Q: How does a nanobody grip a site that mixes exposed aromatic rings with an aspartate and polar loops? The target is the actinomycete ATP-dependent Clp protease adapter protein ClpS.

Target: MTAAPQTVPVDKPDIDEASEFARPWVTIVHNDPVNLMSYVTWVFQQLFGYSRDKAELLMLDVHQKGRAVVSAGARERMEHDATRLHSYGLWATVDRQ

Starting nanobody: EVQLVESGGGVVQPGGSLRLSCAASGFTFSSASMYWYRQAAGIERELIARISSSGSTRYVDSVKGRFTISRDNSENTMYLQMNSLRAEDTGLYYCAKHGTGPSGVPSPLIWGQGTLVTVSS

The two are predicted to dock like this:
């Protein structure tokens, strides 16, 4: 009997632990006219695994409101998220909620 | 074919200066926004600065007042003037741009090979 184990990304946080910390820290993406709306949507999907619909809603907040909270959790994780966003040419800051 | 070739890296003492160049070809340079990144050993690439096609600049806080990004569209070249260099500025410096693809399709960044900057006494 040879059953392949189902691959589950157990090392990726797929639980919402960041939201359970009473959201003490957030990563905020700020609008930058040099970034196309479709690119921003794609980056949110690549980095956070969001559905296209959720990524588009966040992108619209960036475009229309000037910024969006794209991630929440422990400070060190939020700083890492900001660094990853910067590596894609987006502008991000970390702030306390 | 898009090519980005960085140069100007070297060894410099703390407080010193270097000017990096990014020679670009294979695209309409004057229409592209351009970026500088750096990568220290064991760390993810760090965005430093960007310059839009119109020359508008933006910097991360850690380099504001010390680094100046500029471009010369007649030479298809972007520059990074680095002053008041510190040990933490040591790393491999990359220029980058968004790739070109079909209309409306997002494209990841295209990178050069990097130029090494070492700040040591």
């Amino acid at each position: 009997m040879t059953a392949a184990p189902q691959t589950v990304p157990v090392d990726k946080p797929d639980i919402d632990e960041a939201s359970e910390f009473a959201r003490p820290w957030v990563t905020i993406v700020h609008n930058d006219p040099v970034n196309l709306m479709s690119y921003v949507t794609w980056v949110f999907q690549q980095l956070f695994g969001y559905s296209r619909d959720k990524a588009e809603l966040l992108m619209l907040d960036v475009h229309q409101k000037g910024r969006a909270v794209v991630s929440a959790g422990a400070r060190e994780r939020m700083e890492h998220d900001a660094t990853r966003l910067h590596s894609y040419g987006l502008w991000a800051t970390v702030d306390r909620q | 074919e898009v090519q980005l070739v960085e140069s100007g890296g070297g060894v410099v003492q703390p407080g010193g200066s270097l000017r990096l160049s990014c020679a670009a070809s294979g695209f309409t340079f004057s229409s592209a926004s351009m970026y500088w990144y750096r990568q220290a050993a064991g760390i993810e690439r760090e965005l430093i600065a960007r310059i839009s096609s119109s020359g508008s600049t933006r910097y991360v806080d850690s380099v504001k007042g010390r680094f100046t990004i500029s471009r010369d569209n007649s030479e298809n070249t972007m520059y990074l003037q680095m002053n008041s260099l510190r040990a933490e500025d040591t790393g491999l410096y990359y220029c980058a741009k968004h790739g070109t693809g079909p209309s409306g399709v997002p494209s990841p960044l295209i990178w050069g090979q990097g130029t090494l900057v070492t700040v040591s006494s």

A: It has to cover greasy surfaces while giving buried polar groups partners. All structures and outcomes here come from prediction, not measurement. Numbering runs sequentially along each chain, without an antibody scheme.

Q: Binder Tyr35 in CDR1 touches target Gly89 and hydrogen-bonds to target Asn35. Arg58 in CDR2 meets target Trp91, the Asn31 backbone and, through a salt bridge, Asp32. What does Tyr35Asn with Arg58His do?

A: This candidate ranks far lower than the start, with no reliable binding pose. Both side chains shorten and may miss their partners, but their effects cannot be separated here.

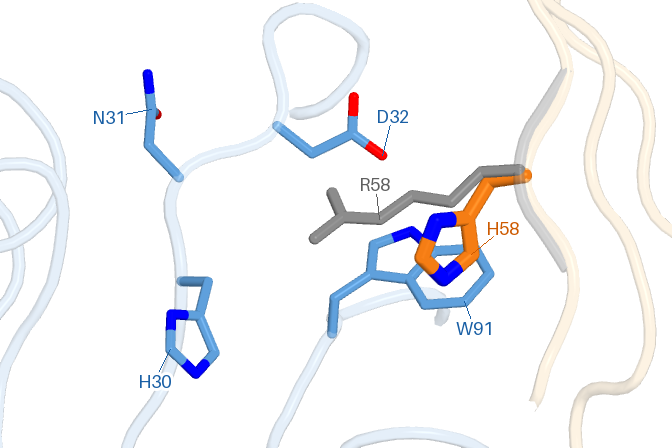
Arg58His overlaid on the parent pose near target His30, Asn31, Asp32 and Trp91, with the old side chain gray, the new orange and the target blue. These views use one predicted model apiece and draw its polar contacts as dashes; only those that persist from model to model count as bonds in the text.

Q: What about Tyr59Lys in CDR2 with His98Lys in CDR3? The tyrosine grazes target Trp91, and the histidine rests against target Tyr39.

A: Predicted affinity rises, making this the parent sequence for further mutations. Lys59 remains peripheral, while Lys98 keeps the Tyr39 contact and hydrogen-bonds to target Asn35 and the Val34 backbone. Those bonds may outweigh the loss of binder Arg58's salt bridge, though neither mutation is tested alone.

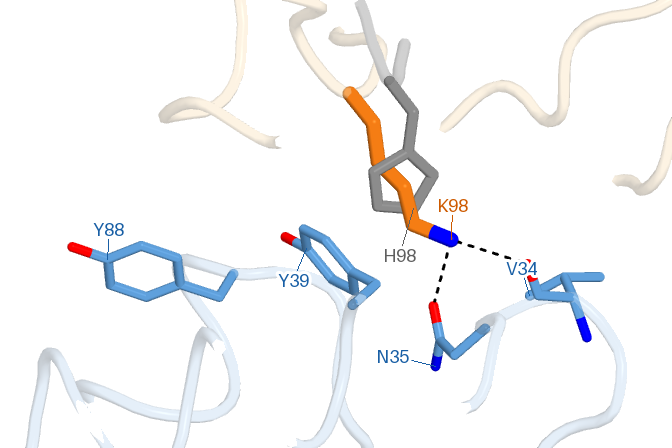
His98Lys beside target Val34, Asn35, Tyr39 and Tyr88.

Q: Pro106 in CDR3 lies against target Tyr39 and Trp42. How does Pro106Trp fare?

A: It ranks higher and is kept. Tryptophan retains both contacts, reaches target Leu36 and hydrogen-bonds to target Ser38, while binder Arg58 regains its salt bridge. The broad ring probably covers this hydrophobic patch more fully.

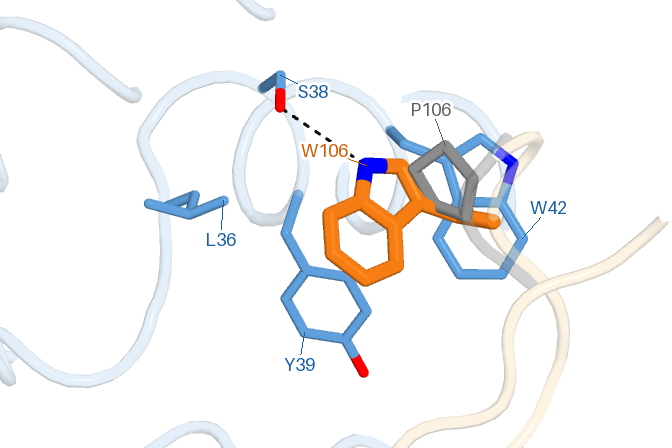
Pro106Trp with target Leu36, Ser38, Tyr39 and Trp42.

Q: Its neighbour Ser107 only brushes target Trp42. What happens with Ser107Gly?

A: Predicted affinity falls, so the parent sequence stays. The glycine backbone hydrogen-bonds to target Tyr39 and Trp106 reaches target Asn35, but binder Tyr35, Lys98 and Trp106 each lose a hydrogen bond. The loop may settle differently in this sequence.

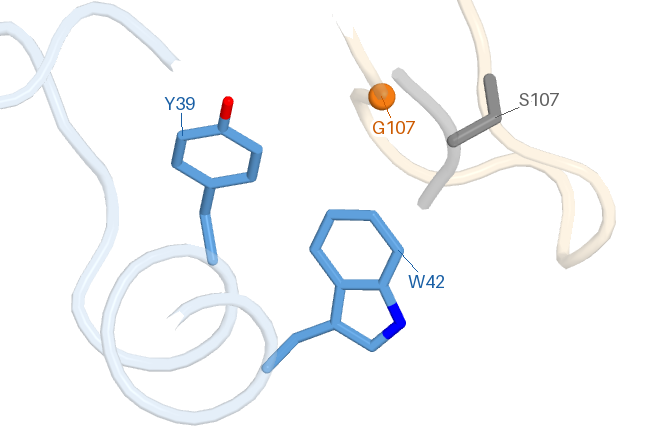
Ser107Gly near target Tyr39 and Trp42.

Q: Suppose Ser107Gly comes with Ser33Thr and Leu109Phe? Ser33 in CDR1 touches target Val34, and Leu109 in CDR3 touches target Ser87 and Tyr88.

A: The combination ranks higher, and all three carry forward. Thr33 keeps its contact, Gly107 skims target Trp42, and Phe109 covers target Tyr88 and Gly89, although binder Tyr35 and Trp106 lose hydrogen bonds. Since glycine alone ranks lower, aromatic packing by Phe109 is a plausible but unproven explanation.

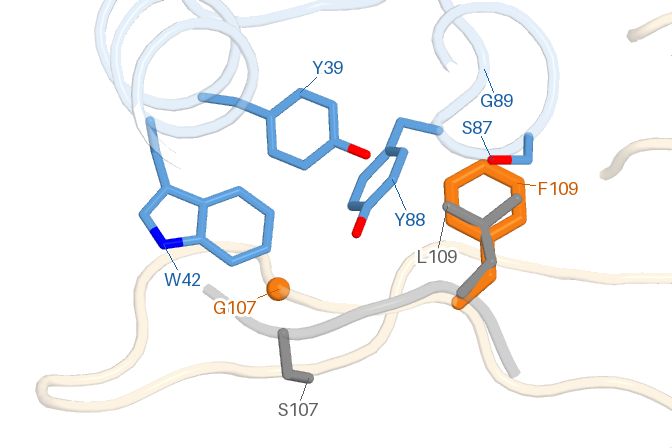
Leu109Phe and Ser107Gly with target Tyr39, Trp42, Ser87, Tyr88 and Gly89.

Q: Binder Tyr35 now rests on target Gly89, with Gly107 still skimming Trp42. How about Tyr35Phe plus Gly107Phe?

A: That candidate ranks lower. Phe35 preserves the Gly89 contact, while Phe107 finds no lasting partner. Either the missing hydroxyl or the added bulk in the loop could be responsible.

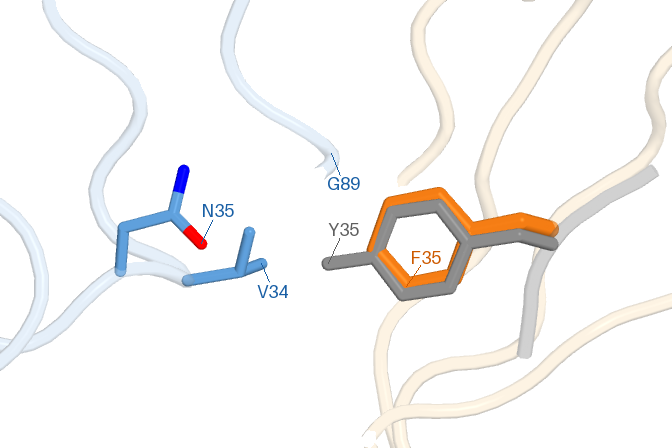
Tyr35Phe beside target Val34, Asn35 and Gly89.

Q: And Arg58Trp, Gly107Phe and Pro108Tyr together? Arg58 engages target Asn31, Asp32 and Trp91, whereas Gly107 has only its glancing contact and Pro108 currently has no stable one.

A: Predicted affinity falls sharply, and the nanobody cannot be placed with confidence. Losing the salt bridge may matter, as may crowding CDR3 with rings.

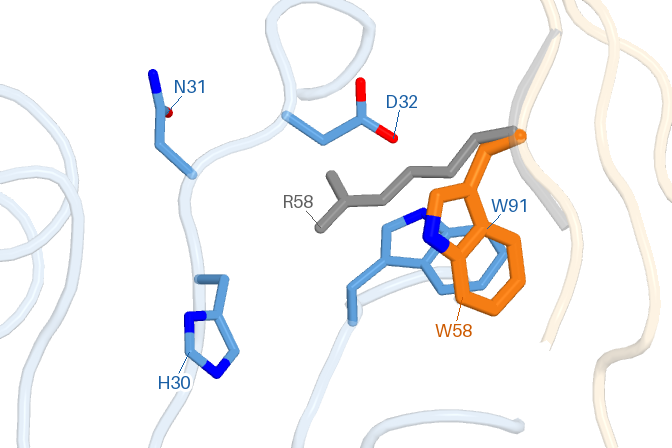
Arg58Trp overlaid on the parent pose near target His30, Asn31, Asp32 and Trp91.

Q: What if Tyr35Lys alone replaces the ring lying on target Gly89?

A: It ranks far lower, without a dependable pose. Glycine leaves its backbone exposed, and a flat ring probably covers that better than a flexible, charged chain.

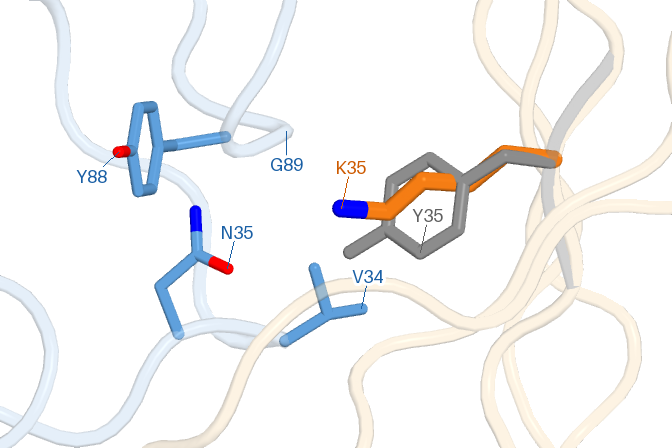
Tyr35Lys overlaid on the parent pose near target Val34, Asn35, Tyr88 and Gly89.

Q: How does an uncharged replacement at that contact, Tyr35Gln, compare with the parent sequence?

A: The fall in predicted affinity is again large. Glutamine scarcely reaches target Gly89, suggesting that losing the ring is costly regardless of charge.

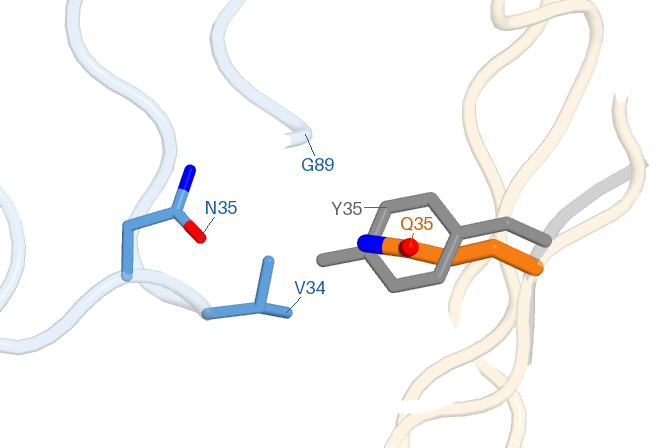
Tyr35Gln with target Val34, Asn35 and Gly89.

Q: Arg50 in CDR2 also forms a salt bridge with target Asp32, while lying against Val34 and Trp91. What comes of Arg50Trp with Arg58Tyr, plus Phe109Trp at the contact with target Tyr88 and Gly89?

A: This candidate ranks far lower, and its placement is uncertain. Both positive partners of Asp32 disappear, a likely cost, though the three mutations are confounded.

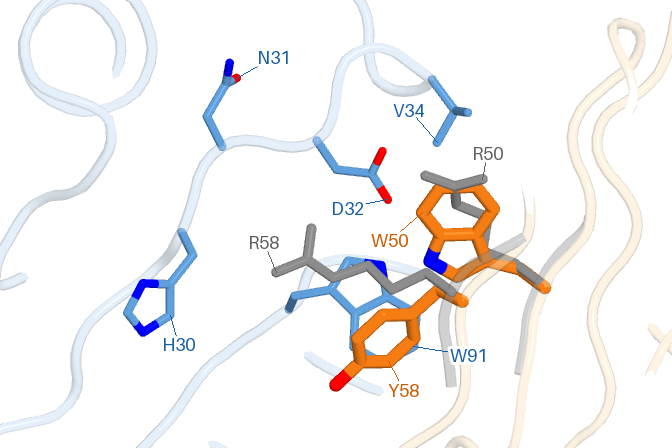
Arg50Trp and Arg58Tyr overlaid on the parent pose near target His30, Asn31, Asp32, Val34 and Trp91.

Q: Gly101 in CDR3 has no consistent contact with the target. What does Gly101Leu do?

A: Predicted affinity rises, and leucine joins the parent sequence. It only grazes target Trp42, so contacts explain little. Replacing glycine might restrain the loop.

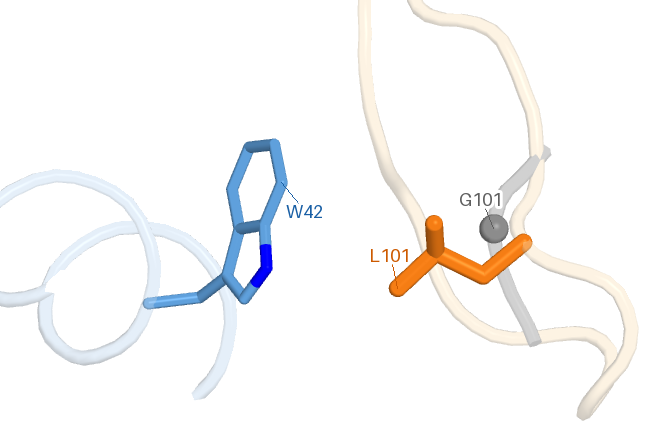
Gly101Leu near target Trp42.

Q: What about Arg58Tyr by itself, where arginine meets target Asn31, Asp32 and Trp91?

A: It ranks far lower, with no convincing pose. Tyrosine could in principle lie against tryptophan but cannot form a salt bridge, which points to arginine's charge and reach.

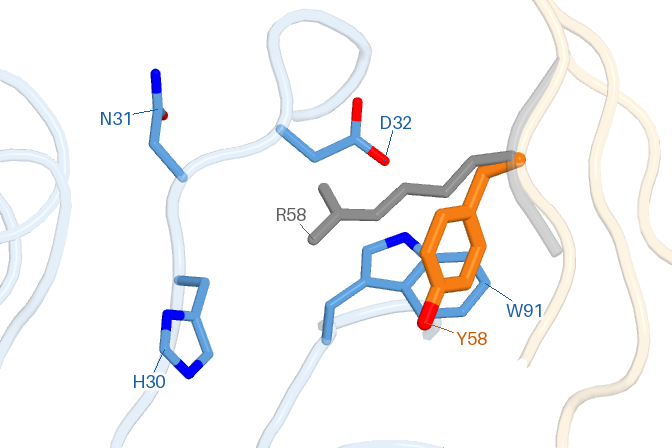
Arg58Tyr overlaid on the parent pose near target His30, Asn31, Asp32 and Trp91.

Q: Binder Thr33 sits against target Val34. What follows from the reversion Thr33Ser?

A: Predicted affinity is essentially unchanged, and threonine stays. Serine makes only slight contact with Val34, so the extra methyl group seems to contribute little.

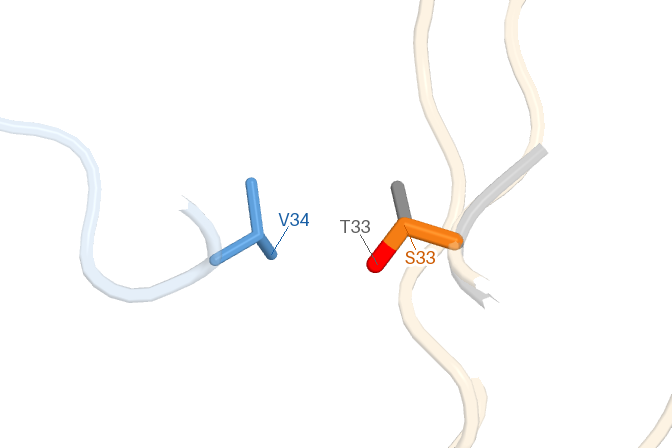
Thr33Ser beside target Val34.

Q: And Arg50Asn, at the contact with target Asp32, Val34 and Trp91?

A: Predicted affinity falls steeply, leaving no trustworthy pose. Short, neutral asparagine presumably replaces neither the salt bridge nor the packing.

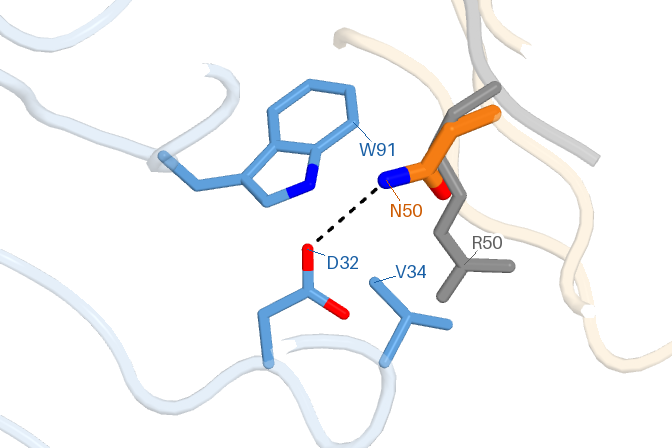
Arg50Asn with target Asp32, Val34 and Trp91.

Q: How does Arg50Lys fare among those same partners?

A: It too ranks far lower and lacks a reliable pose. Positive charge alone appears insufficient. Arginine's flat guanidinium group may be needed to pair with target Asp32 while lying against Trp91.

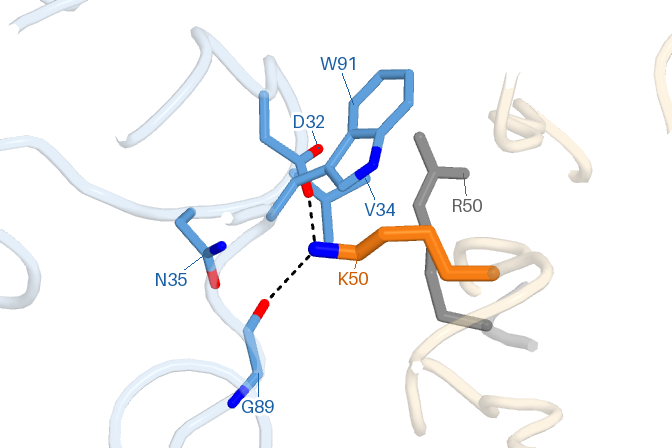
Arg50Lys with target Asp32, Val34, Asn35, Gly89 and Trp91.

Q: Ser52 in CDR2 lightly touches target Val34. What if Ser52Leu accompanies Arg58Ala, at the contact with target Asn31, Asp32 and Trp91?

A: There is a large fall in predicted affinity, and no clear pose emerges. That fits the other Arg58 replacements, although leucine may contribute.

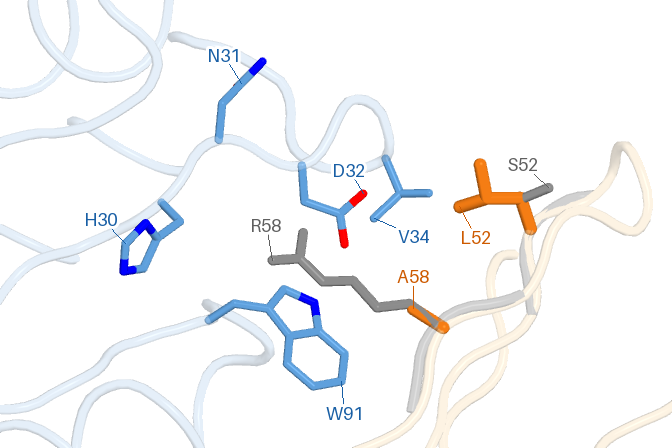
Arg58Ala and Ser52Leu overlaid on the parent pose near target His30, Asn31, Asp32, Val34 and Trp91.

Q: Binder Trp106 now covers target Asn35, Leu36 and Tyr39. What does the reversion Trp106Pro give?

A: The candidate ranks lower. Proline keeps Leu36 and Tyr39 but loses Asn35, consistent with a benefit from the larger ring.

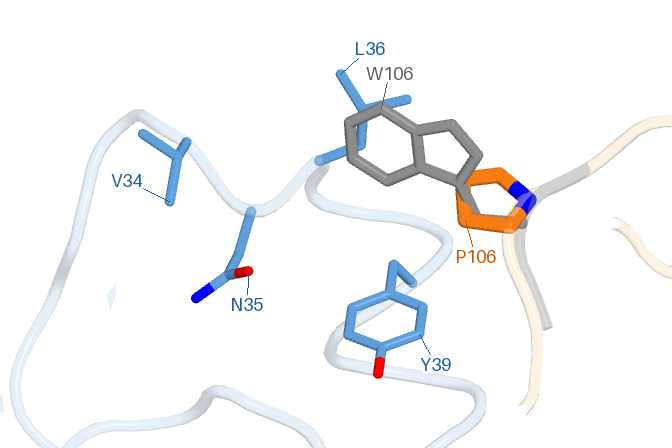
Trp106Pro near target Val34, Asn35, Leu36 and Tyr39.

Q: What does Tyr35Asn do on its own, where tyrosine lies on target Gly89?

A: Predicted affinity falls a long way. The new asparagine makes no persistent target contact, though binder Val60 gains one with target Trp91. The missing ring is again the likely cause.

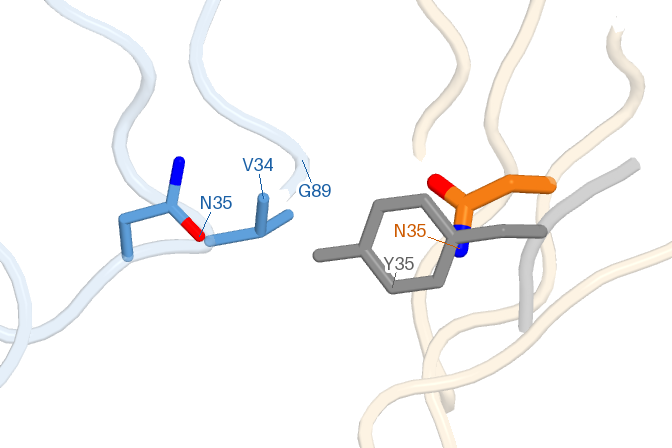
Tyr35Asn beside target Val34, Asn35 and Gly89.

Q: Which candidate is best overall?

A: The one combining Ser33Thr, Tyr59Lys, His98Lys, Gly101Leu, Pro106Trp, Ser107Gly and Leu109Phe. It ranks far higher than the start, with a confidently predicted interface.

Final nanobody: EVQLVESGGGVVQPGGSLRLSCAASGFTFSSATMYWYRQAAGIERELIARISSSGSTRKVDSVKGRFTISRDNSENTMYLQMNSLRAEDTGLYYCAKKGTLPSGVWGPFIWGQGTLVTVSS

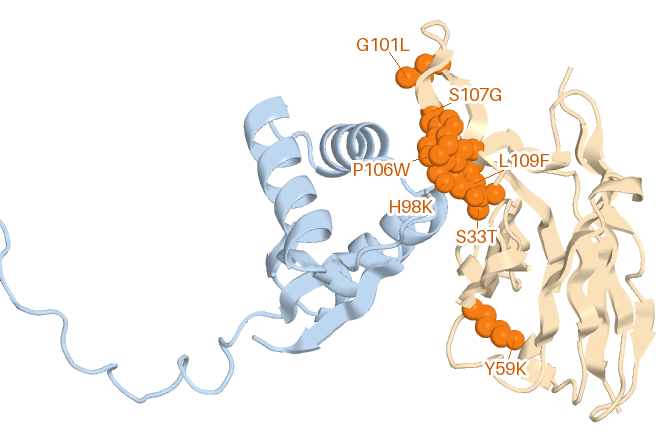
The final complex, with the target pale blue, the binder pale orange and side chains that differ from the start as orange spheres.

Q: What does this target want from a binder?

A: The predictions favor arginines at binder positions 50 and 58, both pairing with target Asp32 beside Trp91, and tyrosine at 35 over target Gly89. In CDR3 they favor tryptophan at 106 against target Leu36 and Tyr39, and leucine at 101 for less evident reasons. Lys98, hydrogen-bonding to target Asn35, and Phe109, against target Tyr88, have support only in combinations. Framework Tyr37, Glu44 and Leu47 meet the target helix bearing His86, but their importance is untested.

The predictions argue against replacing either arginine, even with lysine at 50, putting a polar side chain without a ring at 35, or shrinking 106 back to proline.